User: The target is the SOUL heme-binding protein from Candidatus Pelagibacterales.

Target sequence: MKKFLSIVFLSLIITSNSMSYEEANYEVVKKNEVYEIRKYSDRLAIETDISNEGNSFRKLFNYISGNNTKNEEIKMTTPVTQMEKKGNMTMQFYLPSRFNKENIPSPSNPDVKILNIKGGYYAVIRYSGRASDKNFIKHKSILENELKKDNMIILSPPIKATYDGPFTLPMNRRNEAMFEINIKNKGEI

Starting binder: DDDYYTEEQMKLFAQAKEEAEKVAKRMMKGELTEEEINKLFQVLYKLQSGKPNLAKELETLRSI

The predicted pose of the binder on its target:
Amino acid sequence: MKKFLSIVFLSLIITSNSMSYEEANYEVVKKNEVYEIRKYSDRLAIETDISNEGNSFRKLFNYISGNNTKNEEIKMTTPVTQMEKKGNMTMQFYLPSRFNKENIPSPSNPDVKILNIKGGYYAVIRYSGRASDKNFIKHKSILENELKKDNMIILSPPIKATYDGPFTLPMNRRNEAMFEINIKNKGEI
Amino acid sequence: DDDYYTEEQMKLFAQAKEEAEKVAKRMMKGELTEEEINKLFQVLYKLQSGKPNLAKELETLRSI
């Protein structure tokens, strides 16, 4: 029975103090007044399709709470990301850096998949407020236009990233919109 | 679209936090049905990503 440890996880989701969450390391390789370019290493994640957004989060949360073949509790990380894949919206939780393909427990729920996200370069715009679709669309459009002005090649759909739980006041939330980019022209400057 | 809370909304938000904490503790003790757990996560998701009606979400939490 892992109910006591699950209480600790759920309390962390509800509280507004999320500074204990691990975030994947990255190098900021370029920055201007609008966006920055980050280099990420390979990352492991779990993913599910979004058919009921509350249900999708619950499926991923259940996996890290022990709904896996090892009954292992896994500490939640930031961000939670959402992006479109082949016409369907998907949601991802990233696993702590201690995991690799050898030690990651398999999902018990067939709707949850393990992903290896290859490292690469990402353009990122940070903004505050609610993680609403309107706020995301506004900021991803700003980022997309700036990338076009800078002659960057966009390799991915827009990525919505949220770093704070539902009980962080909207004005204090960290939200990001991202695109994976090709930096071939970076060396020429 | 107003992403900032008024004083009234901040009060409802704080109450929703308190009620969600109570419901979450009951969940961890195994005291919730699957339907009640689903309602909790739907409320949490709406507060996270949507344009929540804070009074409605507070009512939902209190019903669990």

Advisor: All structures and binding effects here are predictions, not measurements, and may be mistaken.

User: What does L44I+L47M+Q48N do to the binder?

Advisor: This mutant ranks lower, so the starting design remains the template. In helix 2, I44 picks up target F9 and I13 but leaves F167, while M47 adds target P166. The shorter N48 hydrogen-bonds to target R173 but loses glutamine's bond to the D164 backbone. No single change can be blamed.

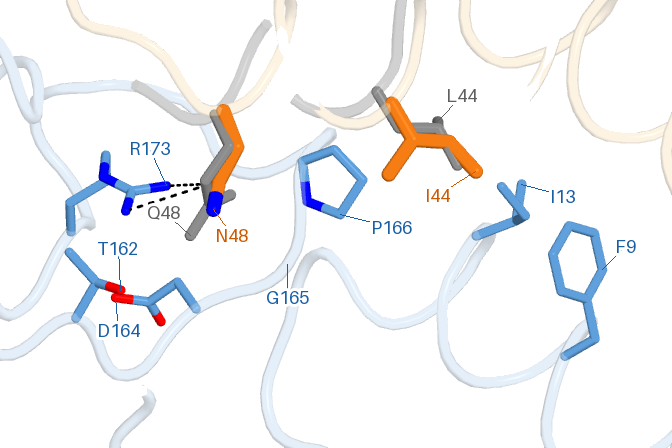
Q48N and L44I near target F9, D164, P166 and R173, with old side chains gray, new ones orange and target residues blue. In every panel, a dashed line is a polar contact in that particular model; the discussion ignores those that don't recur across predictions.

User: What about D1N?

Advisor: Predicted affinity is about the same, and the template stays. Neither residue holds a steady target contact at the binder's tip, though binder Y45 loses its hydrogen bond to target E53.

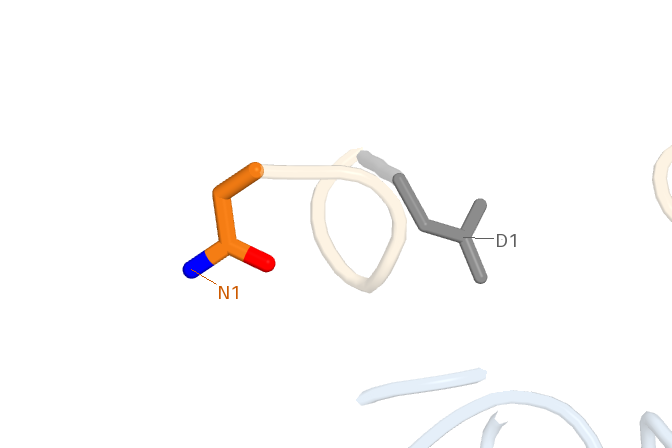
D1N, with the old binder laid onto the new pose and no target residue close enough to draw.

User: How does Y5P+F13V+M28R+F41R fare?

Advisor: It ranks far lower and is dropped. In the template, Y5 and F13 lie against target L169, M28 against target I7 and L10, and F41 against target F57, R58 and F61. The mutant cannot be placed reliably, so lost hydrophobic packing is only a plausible explanation.

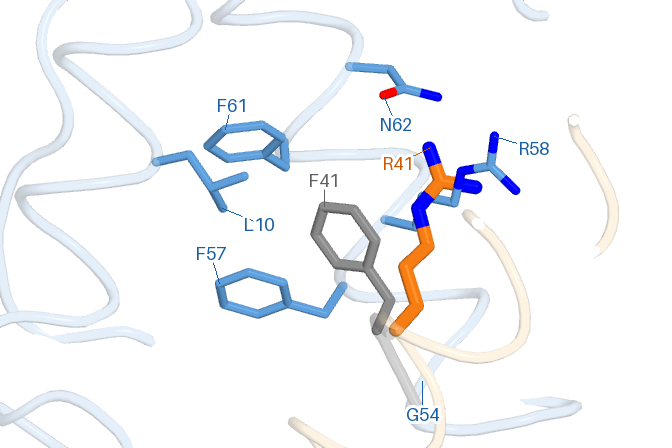
F41R laid onto the earlier pose, beside target F57, R58 and F61.

User: And A24E+M28K+F41Y?

Advisor: The ranking holds about level, so the template is kept. In helix 1, E24 and K28 add hydrogen bonds to target S11, but K28 gives up target L10. In helix 2, Y41 retains target F57 and R58 while losing F61. These shifts may offset each other.

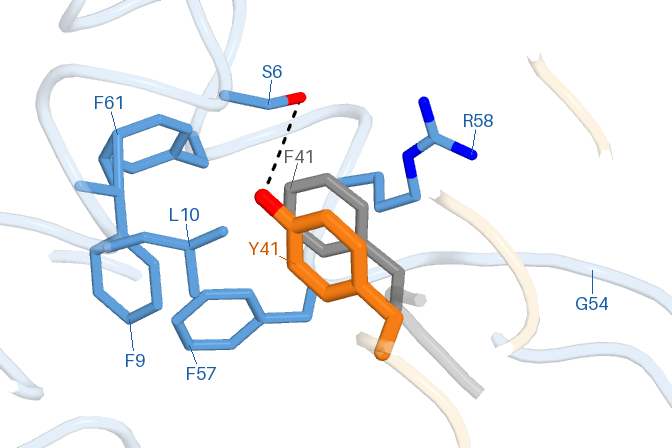
F41Y beside target F57, R58 and F61.

User: What happens with L47F alone?

Advisor: It brings a predicted gain and joins the template. This helix 2 leucine rests on target F167; phenylalanine covers P166 too and preserves the backbone hydrogen bond to target R173. An aromatic face probably suits the neighboring proline and phenylalanine rings.

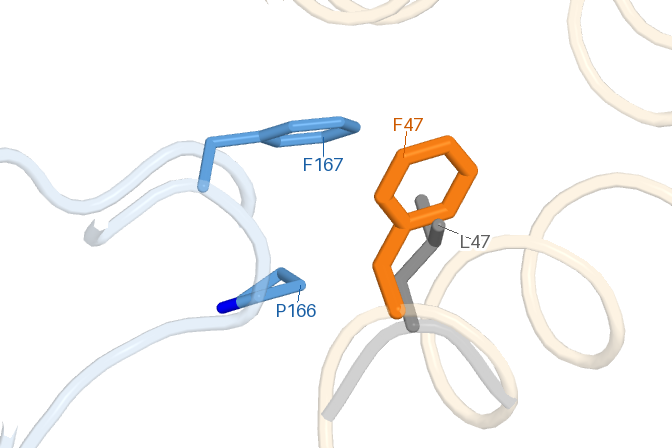
L47F beside target P166 and F167.

User: And next door, Q48F?

Advisor: Predicted affinity is higher, and F48 is carried forward. Glutamine's hydrogen bond to the target D164 backbone disappears, but the ring keeps target G165 and P166 and reaches F57, V80 and T162. Filling this partly hydrophobic site seems worth more than the polar bond.

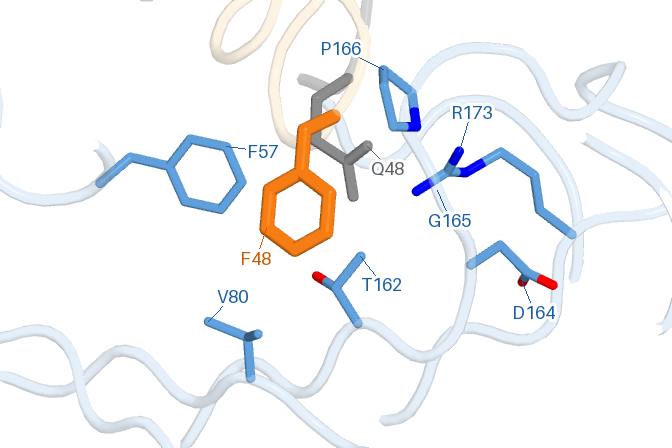
Q48F among target F57, V80, T162 and P166.

User: What comes of M28W+F41E+S49E?

Advisor: A large predicted loss results, leaving the template as it is. E41 forms a salt bridge with target R58 but abandons target F9, F57 and F61. E49 loses serine's hydrogen bonds to target Q82 and K160, and W28 trades target L5 and L10 for I7. A charge in the aromatic patch is a likely cost, though it is not tested alone.

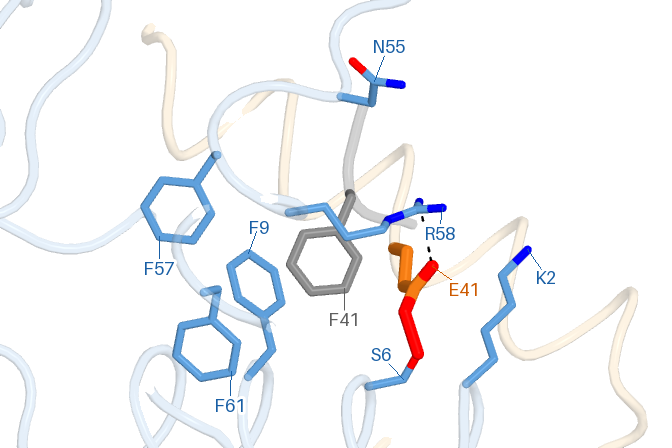
F41E near target F9, F57, R58 and F61.

User: How about F13N+M28A+Q42S?

Advisor: This mutant ranks higher and becomes the template. In helix 1, N13 replaces packing along target F167, T168 and L169 with a hydrogen bond to the F167 backbone, and the small A28 meets target I7 instead of L5 and L10. In helix 2, S42 grazes target E53 and G54, whereas glutamine has no steady partner. An amide may suit the exposed target backbone, but the credit belongs to the set.

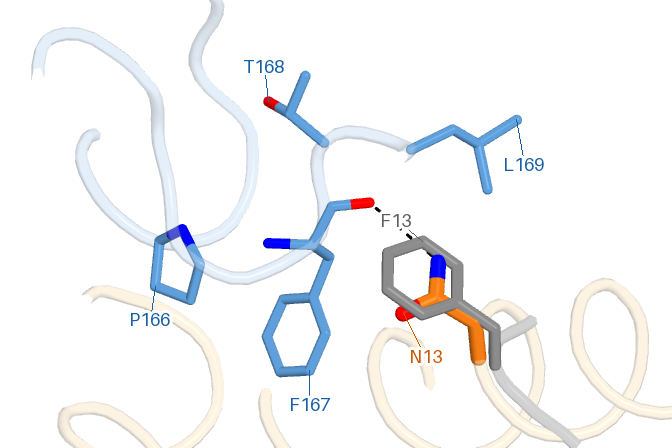
F13N beside target F167, T168 and L169.

User: What does D1N do on this template?

Advisor: It leaves predicted affinity essentially unchanged and is not adopted. Aspartate has no lasting contact, and asparagine only brushes target R130.

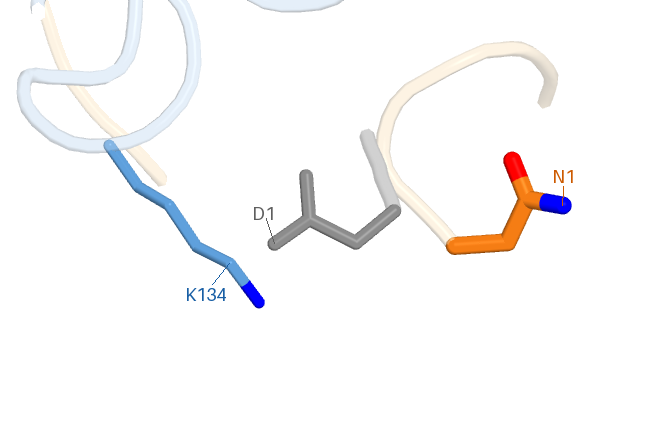
D1N with target K134.

User: And A16M?

Advisor: Predicted affinity is far lower, so A16 stays. This helix 1 alanine just reaches target F167, whereas methionine presses against it. Meanwhile, binder F48 loses target V80 and T162, and binder Y45 loses its hydrogen bond to target Q82. The added bulk may keep helix 2 from seating properly.

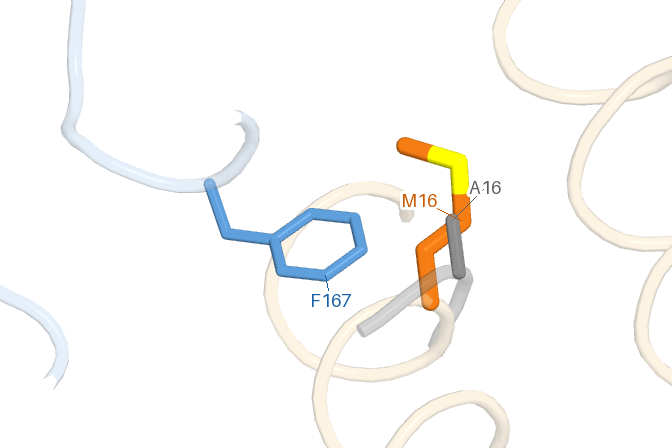
A16M beside target F167.

User: Where does D2E+A28K+L44M+F47M land?

Advisor: It ranks lower and is set aside. In the opening loop, E2 touches target K134 but loses aspartate's hydrogen bonds to target R130 and S132. K28 adds target S6, M44 adds target F9 and I13, and M47 still covers target P166 and F167. The lost bonds, or flexible methionine replacing a ring, could outweigh the extra packing.

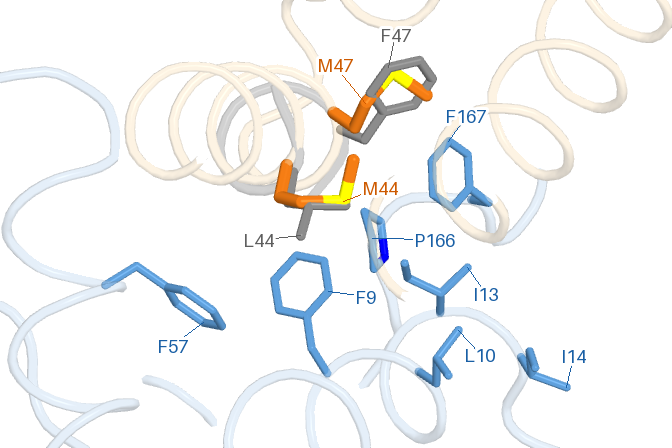
L44M and F47M near target F9, I13, P166 and F167.

User: What about D1N+L40F+F41W+P52E?

Advisor: Together they give a predicted gain, and all enter the template. In helix 2, L40 only skims target L10, whereas F40 lies against target F9. W41 exchanges target L10 for F9 while keeping F57, R58 and F61. In the following loop, E52 turns proline's faint contact with target R130 into a salt bridge and a backbone hydrogen bond. N1 still has no steady partner. Broader aromatic packing and charge pairing may both help, but neither is isolated.

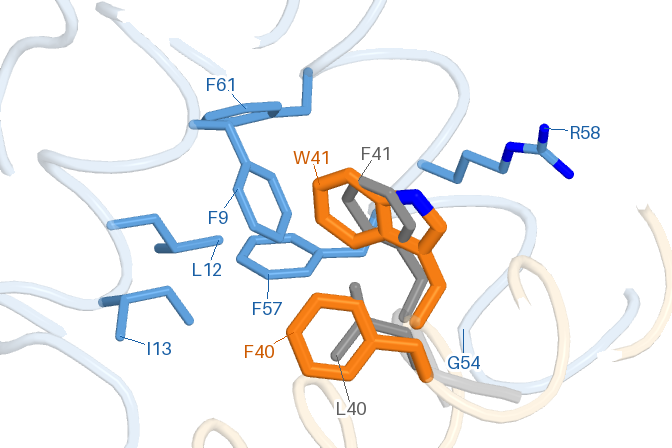
F41W and L40F near target F9, F57, R58 and F61.

User: How does K46Q compare?

Advisor: The two rank about equally, and K46 remains. This helix 2 lysine hardly reaches target E53, and glutamine makes no steady contact, so little seems to be at stake.

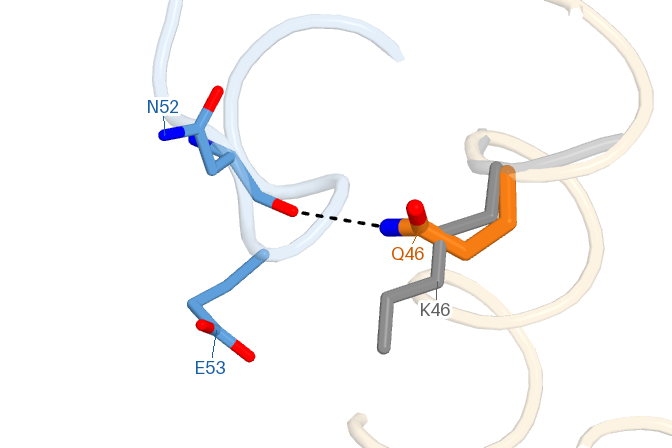
K46Q near target N52 and E53.

User: And I37D?

Advisor: There is no clear predicted gain or loss, so the template keeps I37. Aspartate replaces packing against target R58 with a salt bridge, but binder E34, a turn away in helix 2, loses its own bridge to R58. The arginine apparently just switches partners.

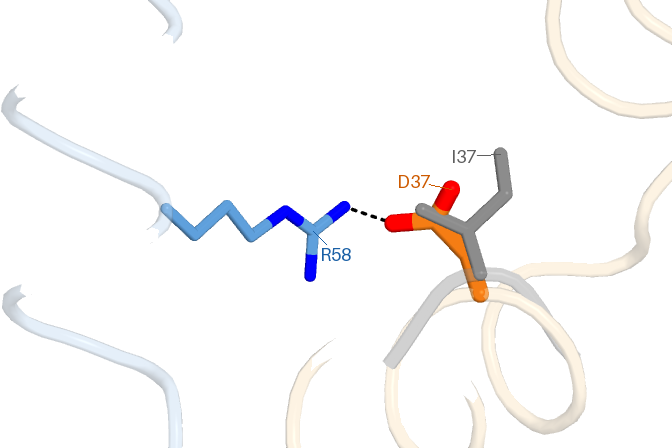
I37D beside target R58.

User: What does S49G do?

Advisor: The predicted loss is large, and S49 is retained. At the end of helix 2, serine only lightly touches target A131, S132, D133 and K160, and the mutant has no dependable bound structure. The contacts do not explain such a drop; glycine's flexibility might loosen the helix end.

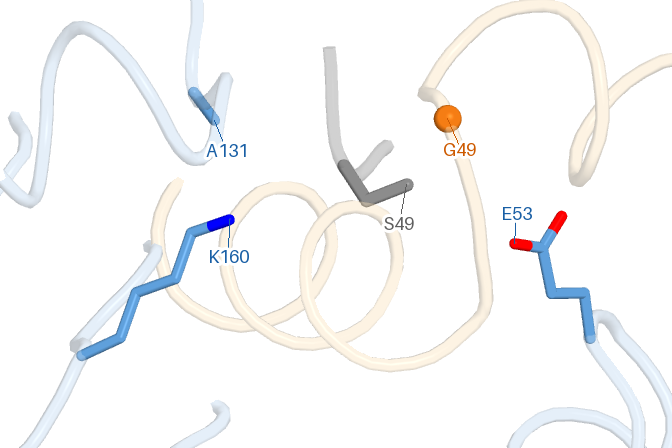
S49G laid onto the earlier pose, near target E53, A131 and K160.

User: Which design is best overall?

Advisor: The current template, which ranks far higher than the start and has a confidently predicted interface. It carries D1N+F13N+M28A+L40F+F41W+Q42S+L47F+Q48F+P52E.

Final binder: NDDYYTEEQMKLNAQAKEEAEKVAKRMAKGELTEEEINKFWSVLYKFFSGKENLAKELETLRSI

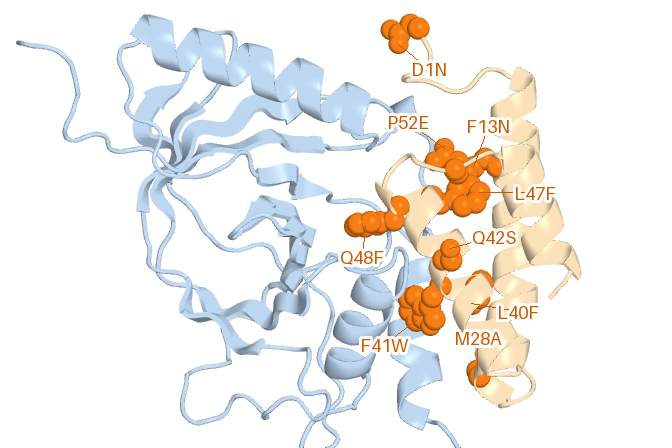
The whole final complex, with the target pale blue, the binder pale orange and side chains that differ from the start as orange spheres.

User: What does this target want from a binder?

Advisor: The predictions favor an aromatic face on helix 2. The clearest evidence is for binder F47, against target P166 and F167, and binder F48, against target F57, V80 and T162. Binder F40 and W41, supported only as part of a set, extend that face to target F9, with binder L44 and Y45 packing in between.

Polar contacts surround this core. Binder N13 hydrogen-bonds to the target F167 backbone, while the acidic binder residues D2, E34 and E52 pair with target K134, R58 and R130, respectively.

The predictions also favor a small residue at binder position 16 and serine over glycine at 49. A charge at 41 and methionine at 47 look worth avoiding, though both appear only alongside other changes. Extra contacts seem to offer little when they displace existing ones.